The target is an HNH nuclease domain-containing protein from Bacillaceae, possibly just one domain of it.

Target sequence: MKATIRIGQQKFRKALMEQWNGKCALCGINSPELLRASHSKPWKDSTSMERLNSYNGVLLCCNHDALYDKGFITFDGQGRLHISPLIVETDYLIFGLTPKAKIEIRPENKLYFKWHKRNIFKTK

Starting binder: NRIERIIRILRIINQILARIIERELRRNPGQYRHHRHHDYDDDYDYIEYESPNGNDRVARLIELFLRIQLRIIRLERRLRRQQ

Predicted starting complex, target first:
Amino acid sequence: MKATIRIGQQKFRKALMEQWNGKCALCGINSPELLRASHSKPWKDSTSMERLNSYNGVLLCCNHDALYDKGFITFDGQGRLHISPLIVETDYLIFGLTPKAKIEIRPENKLYFKWHKRNIFKTK
Amino acid sequence: NRIERIIRILRIINQILARIIERELRRNPGQYRHHRHHDYDDDYDYIEYESPNGNDRVARLIELFLRIQLRIIRLERRLRRQQ
Repeated sequence: MKATIRIGQQKFRKALMEQWNGKCALCGINSPELLRASHSKPWKDSTSMERLNSYNGVLLCCNHDALYDKGFITFDGQGRLHISPLIVETDYLIFGLTPKAKIEIRPENKLYFKWHKRNIFKTK
Repeated sequence: NRIERIIRILRIINQILARIIERELRRNPGQYRHHRHHDYDDDYDYIEYESPNGNDRVARLIELFLRIQLRIIRLERRLRRQQ
């Protein structure tokens, strides 16, 4: 007797919603339909457990999620925002970016955020 | 301080648990498939596996890991409120 069982479903988003107080980490938008649970180390590069680990992520609105996923923004190991030079400063307001922004991260986030900064972030 | 100590203990437990789970997943390639579901309305990850009786030790360990992680998150939030 064999059964297919699915596990881990929806728990990543639930954990991020709890961790980030239901708000975008950068801009504070709190509409659930506009929030994305973003992996820091991309799903395709992650092991099975890294994919399920809620510290391998950050809660962001649609705008900031798109920027993060495409490497136009990142966070360092202290949670400081870094903005790609491909975004000119006169566009920061349009993208809702505050250059000195800092988000509060947990120790378990540091490895994943550093991975994103090293491997996804566009320095040129 | 007591909450901080509990969090540290739970982190150690979850680090050990993650190593055990990943070892079991590597020992049984093909039995456990990890999927990412992309839909307009839903975005979620899951591990699909075949269980002889619908009860699997690895699945139980993964659920325990996720439960402990959520507890750590909730304790961290409680600690921040006490500042």

All structures here were modeled, so every effect on binding is a prediction rather than a measurement.

The first trial, L25Y/E63D, was predicted to weaken binding. In the binder's first helix, Tyr25 settled against the target's Ser48 and Met49, where leucine had only grazed Ser48. In its second helix, the shorter Asp63 lost glutamate's contact with target Ile7, which may have outweighed that gain. The starting design remained the current lead.

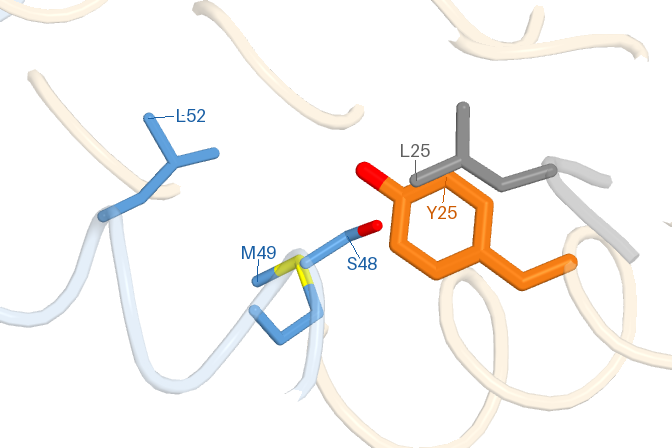
L25Y near target Ser48, Met49 and Leu52, with the old side chain gray, the new one orange and target residues blue. Only one of the repeated predictions is pictured each time, with dashes for its possible hydrogen bonds; only those that persist from model to model count as bonds in the text.

F65Q/E76A weakened predicted binding sharply and left no reliable model of the complex. Both swaps fell in the second helix, where Phe65 had rested on the target's Met49, and Glu76 had made a hydrogen bond to target Tyr55 and a salt bridge to Arg106. Either loss could have been responsible.

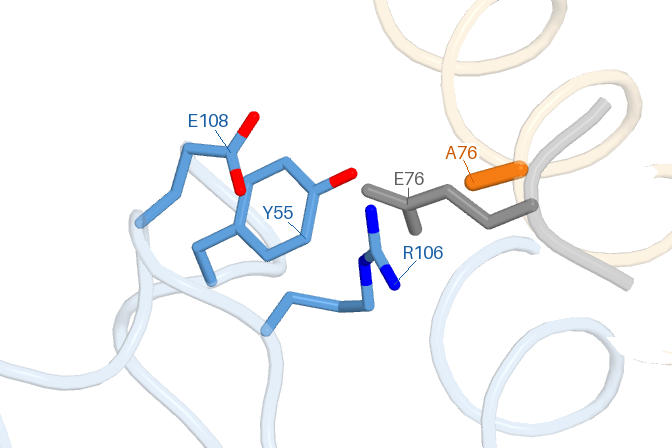
E76A beside target Tyr55, Arg106 and Glu108.

Weaker binding was also predicted for A18W/Y44Q/F65L. Trp18, in the first helix, spread across target Met49, Glu50 and Asn53, and Gln44, in the second strand, kept tyrosine's contacts with target Gln9 and Gln10. Leu65, however, hardly reached Met49, suggesting that the larger phenyl ring fitted better.

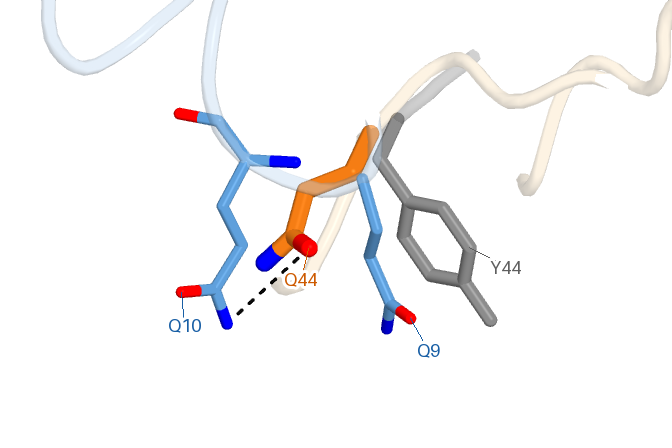
Y44Q beside target Gln9 and Gln10.

H34V/S51T/R77K was predicted to strengthen binding and became the current lead. Val34, in the first strand, met the target's Trp43, Ser48 and Arg51 as histidine had. Thr51 lost serine's backbone hydrogen bond to target Ala3, while Lys77 kept arginine's bonds to target Glu18 and Asn21 and added packing on Glu18. Valine and threonine both favor strands, which may have helped, but no swap could be credited alone.

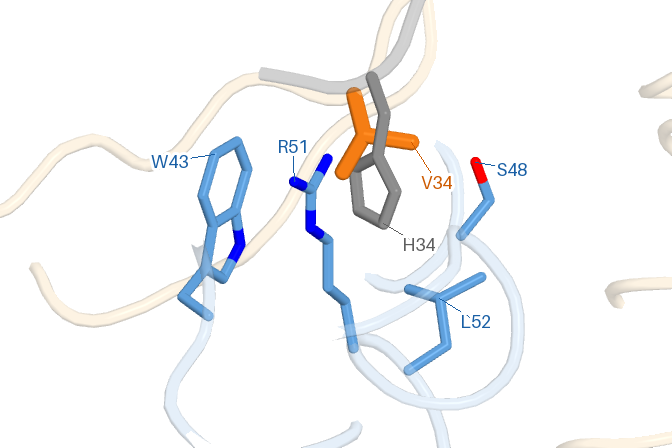
H34V among target Trp43, Ser48, Arg51 and Leu52.

With I47Y/I73K, predicted binding weakened. In the second strand, Tyr47 left isoleucine's partner, target Leu52, for His39 and Trp43. In the second helix, Lys73 gained hydrogen bonds to target Gln19 and Ser54 but stopped packing against Glu18. The new bonds may not have repaid the cost of putting a charge where a hydrophobic side chain had nestled.

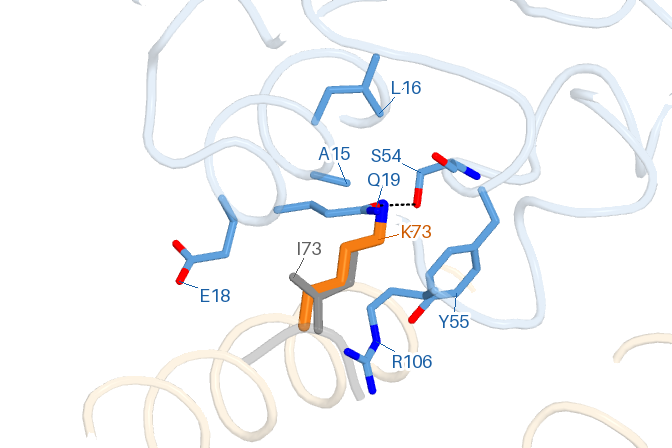
I73K among target Ala15, Glu18, Gln19, Ser54 and Tyr55.

F65Q/R80H was predicted to weaken binding greatly. Gln65 scarcely met the target's Met49, and the binder's Glu22 lost its contacts with target Thr47 and Met49. His80 traded arginine's salt bridge to target Glu104 for a hydrogen bond to Arg106. This second steep drop with F65Q pointed toward the lost ring, though the swap was never tested alone.

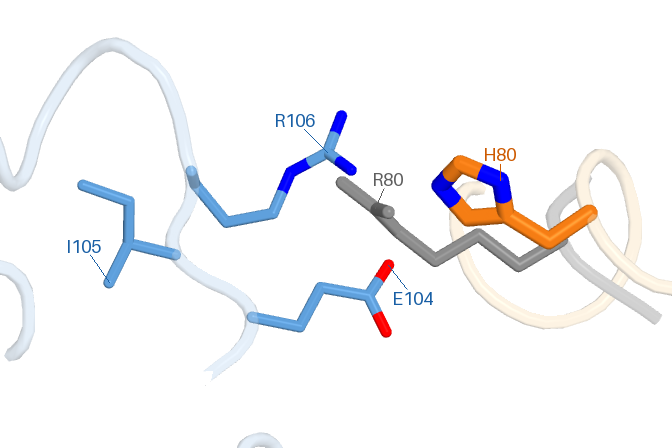
R80H near target Glu104, Ile105 and Arg106.

The neighboring strand swaps I47Y/E48W were expected to weaken binding. Trp48 lay against the target's Arg6, which glutamate had only brushed, and Tyr47 again abandoned target Leu52 for His39 and Trp43. Tyrosine may simply have been too bulky for this position.

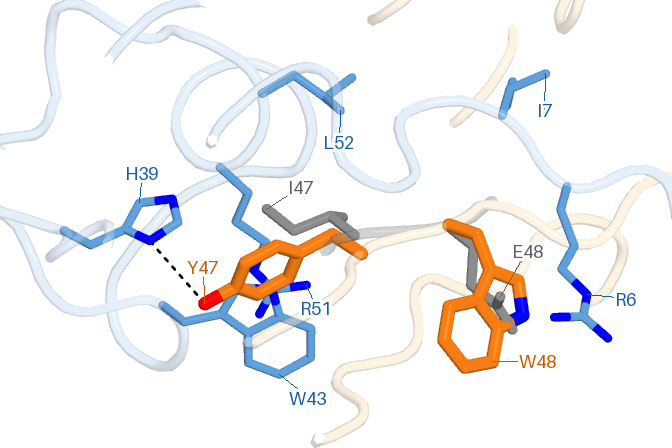
I47Y/E48W near target Arg6, Ile7, His39, Trp43 and Leu52.

R11F/R36K left predicted binding about the same, so the current lead stood. In the first helix, Phe11 still touched the target's Glu108 but gave up arginine's salt bridge to it and the contact with Pro107. Lys36 leaned on target Trp43 just as arginine had. That salt bridge therefore looked dispensable.

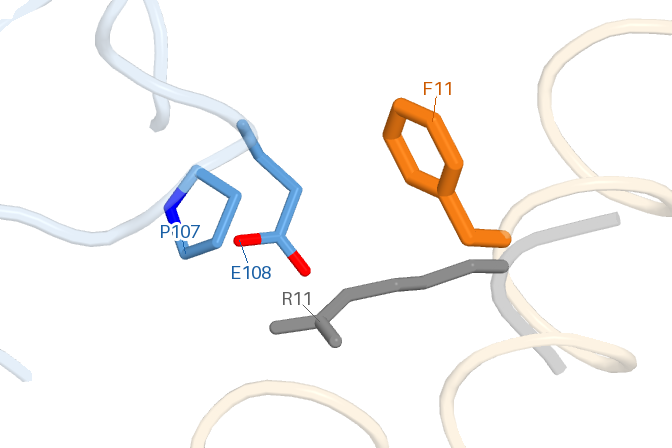
R11F beside target Pro107 and Glu108.

Little change was predicted for I47T/E76D, and it was not kept. Thr47, branched like isoleucine, held on to the target's Leu52 and added a hydrogen bond to Trp43. Asp76 formed a salt bridge with target Arg106, where glutamate in the current lead only packed. Both swaps preserved much of the original shape or charge, which may explain the tolerance.

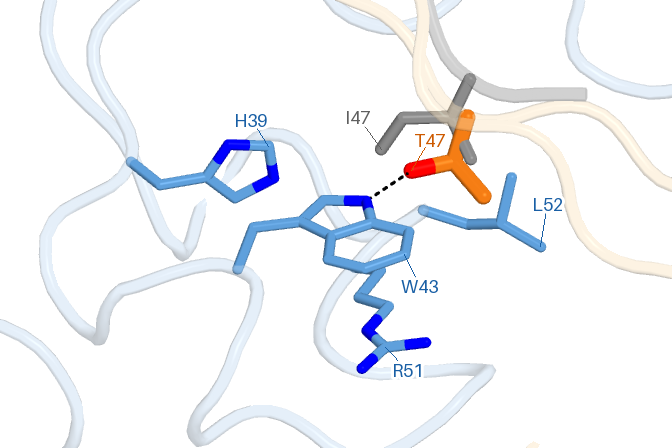
I47T among target His39, Trp43, Arg51 and Leu52.

I62T/E76L was predicted to weaken binding severely, and no trustworthy binding mode emerged. Ile62, in the second helix, had packed against the target's Ile7, and Glu76 against Arg106. Threonine made a hydrophobic contact more polar, while leucine removed an acid facing a positive charge. Their effects could not be separated.

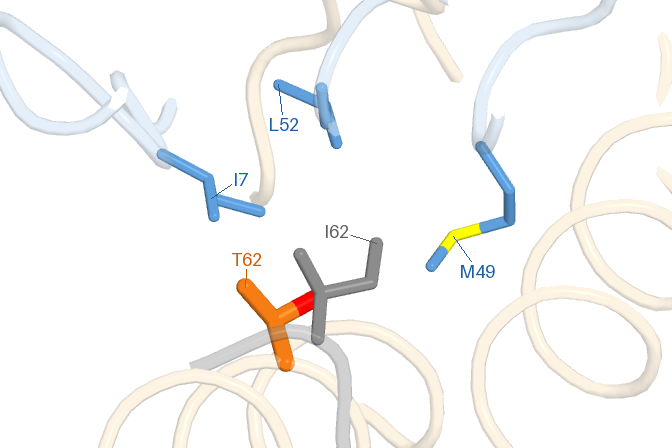
I62T near target Ile7, Met49 and Leu52, with the variant overlaid on the earlier design's pose.

Predicted binding strengthened with I21A/I47L, which became the current lead. Ala21, in the first helix, still touched the target's Met49, and the binder's Leu25 and Ile62 now reached it too. Leu47 lost isoleucine's contact with target Leu52 but made a backbone hydrogen bond to Ile7. The smaller alanine may have let its neighbors close around the methionine.

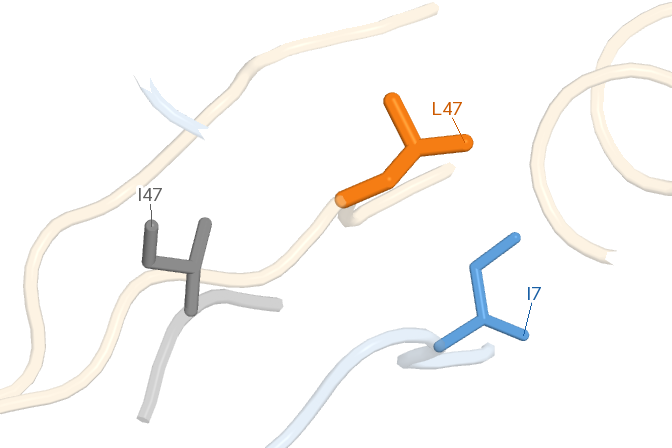
I47L beside target Ile7, with the old binder overlaid on the new pose.

D41P/D45P was predicted to strengthen binding and was carried forward as the current lead. In a loop, Pro41 met the target's Arg36, where aspartate had no stable partner. In the second strand, Pro45 exchanged hydrogen bonds to target His39 and Trp43 for packing against Phe12 and Trp43. Proline's nonpolar ring suits aromatic neighbors, and its rigidity may also have steadied this acidic stretch.

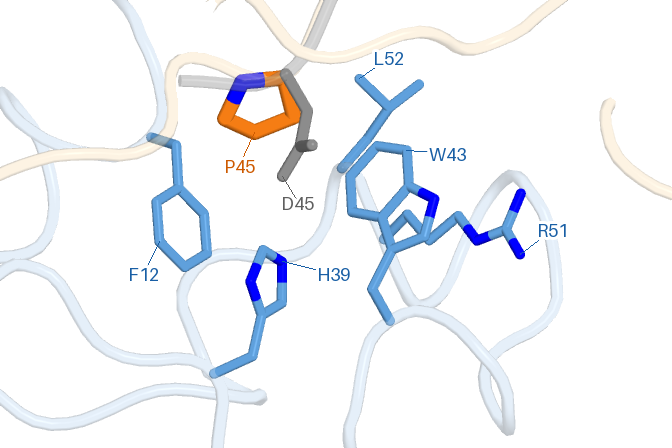
D45P among target Phe12, His39, Trp43, Arg51 and Leu52.

For N14K/A59V, the prediction was weaker binding. Lys14, at a previously idle site in the first helix, gained a hydrogen bond to the target's Asn53 and a salt bridge to Glu108. Val59, in the second helix, pressed on target Ile7, which alanine had skimmed. These gains did not explain the result, although the binder's Gln69 did lose contacts with target Asn53 and Tyr55.

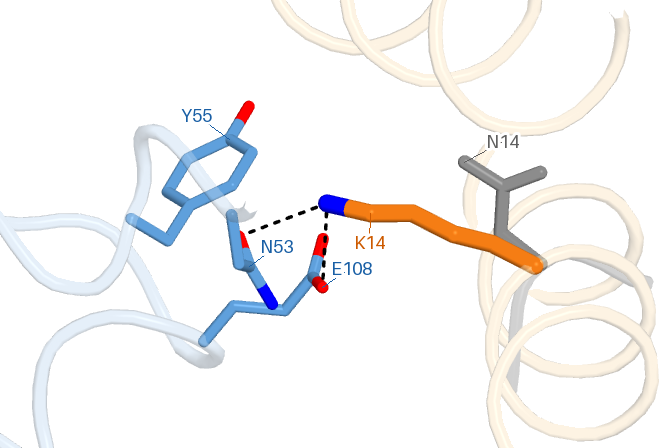
N14K near target Asn53, Tyr55 and Glu108.

P45K/E50I was predicted to weaken binding as well. Lys45 found no lasting partner, giving up proline's contacts with the target's Phe12 and Trp43. Farther along the strand, Ile50 stayed at the fringe near target Thr4, much like glutamate. The lost aromatic packing seemed the likelier cause.

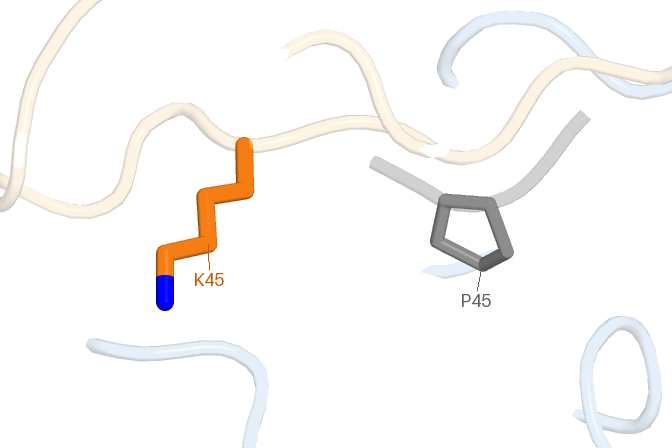
P45K, with the old binder overlaid on the new pose and no target residue close enough to draw.

N14K/Y49A/L64R made no real difference to predicted binding and was set aside. Lys14 again reached the target's Asn53 and Glu108, while position 64 stayed clear of the target. Ala49 lost tyrosine's contact with target Ile7 but kept the packing and backbone hydrogen bond with Ile5, suggesting that strand pairing mattered more here than the ring.

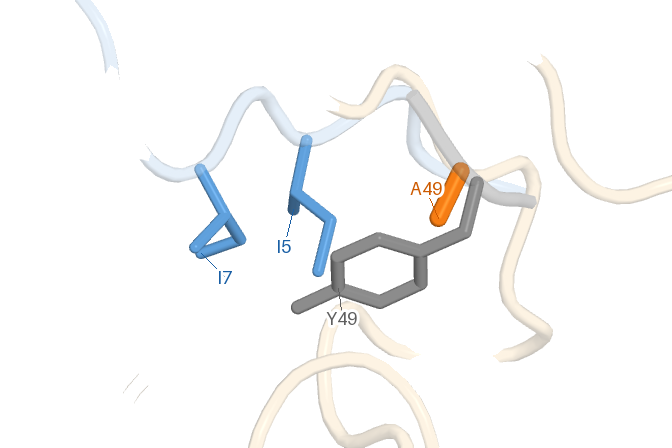
Y49A beside target Ile5 and Ile7.

E50T/I62S/F65M was predicted to weaken binding drastically, with no dependable docked structure. Glu50 had only skirted the target's Lys2, Ala3 and Thr4, but Ile62 and Phe65 had both packed on target Met49, with Phe65 also touching Asn53. A small polar serine and a flexible methionine probably covered that patch poorly.

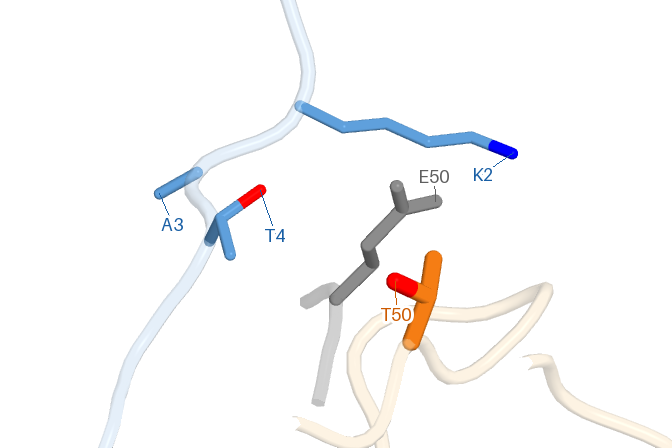
E50T near target Lys2, Ala3 and Thr4, with the variant overlaid on the earlier design's pose.

Predicted binding held roughly steady with H35K/R36P/D42A, leaving the current lead in place. In the first strand, Lys35 still grazed the target's Trp43 and Pro36 still packed on it. Ala42 lost aspartate's salt bridge to target Arg13 and hydrogen bond to Ala37. The binder's Asp43 then paired with target Arg13 and Arg36, perhaps compensating.

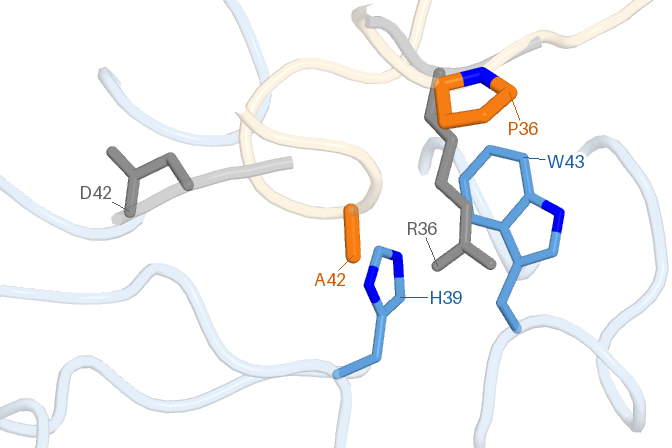
D42A/R36P near target His39 and Trp43, with the old binder overlaid on the new pose.

Y44D/E76D was likewise predicted to be about neutral and was not adopted. Asp44 lost tyrosine's contact with the target's Arg13 but packed on Gln9 and Gln10 and hydrogen-bonded to the Gln10 backbone. Asp76 again added a salt bridge to target Arg106. Position 44 apparently did not require an aromatic ring.

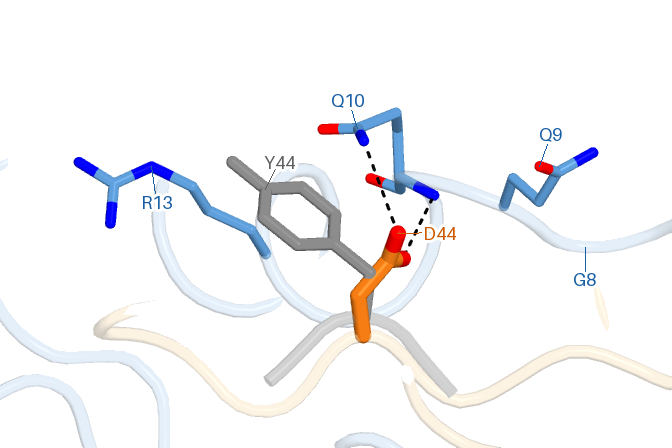
Y44D near target Gly8, Gln9, Gln10 and Arg13.

Y46V/L47I left expected binding essentially unchanged, and the current lead stayed. Val46 kept tyrosine's contacts with the target's Arg6 and Gln9. Ile47 kept leucine's packing and backbone bond with target Ile7 and regained Leu52. This hinted that leucine itself had not been essential to the earlier gain from I21A/I47L.

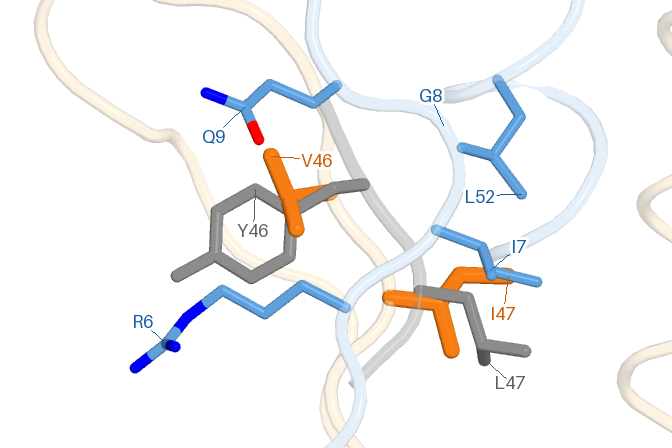
L47I/Y46V among target Arg6, Ile7, Gln9 and Leu52.

The best design overall carried H34V/S51T/R77K, I21A/I47L and D41P/D45P. It had a confidently modeled interface and was predicted to bind far more strongly than the starting design.

Final binder: NRIERIIRILRIINQILARIAERELRRNPGQYRVHRHHDYPDDYPYLEYETPNGNDRVARLIELFLRIQLRIIRLEKRLRRQQ

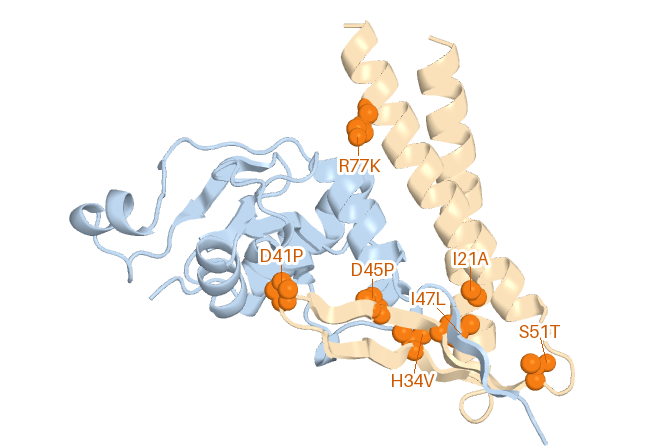
The whole final complex, with the target pale blue, the binder pale orange and side chains that differ from the start as orange spheres.

The predictions favored a binder that paired its second strand with the target's, through backbone bonds from binder positions 47, 49 and 51 to target Ile7, Ile5 and Ala3. Position 47 suited leucine, isoleucine or threonine, while both tyrosine variants fared worse. Nearby, the favored choices were proline at 45 against target Phe12 and Trp43, proline at 41, and valine at 34 against Trp43 and Leu52.

They also favored hydrophobic cover for the target's Met49, supplied by binder Ile62, Phe65 and Leu25 alongside a small Ala21. Along the second helix, the best design used Gln69 to hydrogen-bond with target Asn53 and Ser54, and Ile73 to pack on Ala15 and Tyr55. Basic residues at 74, 77 and 80 paired with target Glu18 and Glu104, and either acid served at 76, facing Arg106.

Because swaps always came in groups, the cautions are inferences: avoid replacing Phe65, putting small polar residues at 62, removing the acid at 76, or placing lysine at 45 or 73. Extra salt bridges at the edges brought no clear predicted gain, so the models favored protecting the hydrophobic packing and strand pairing first.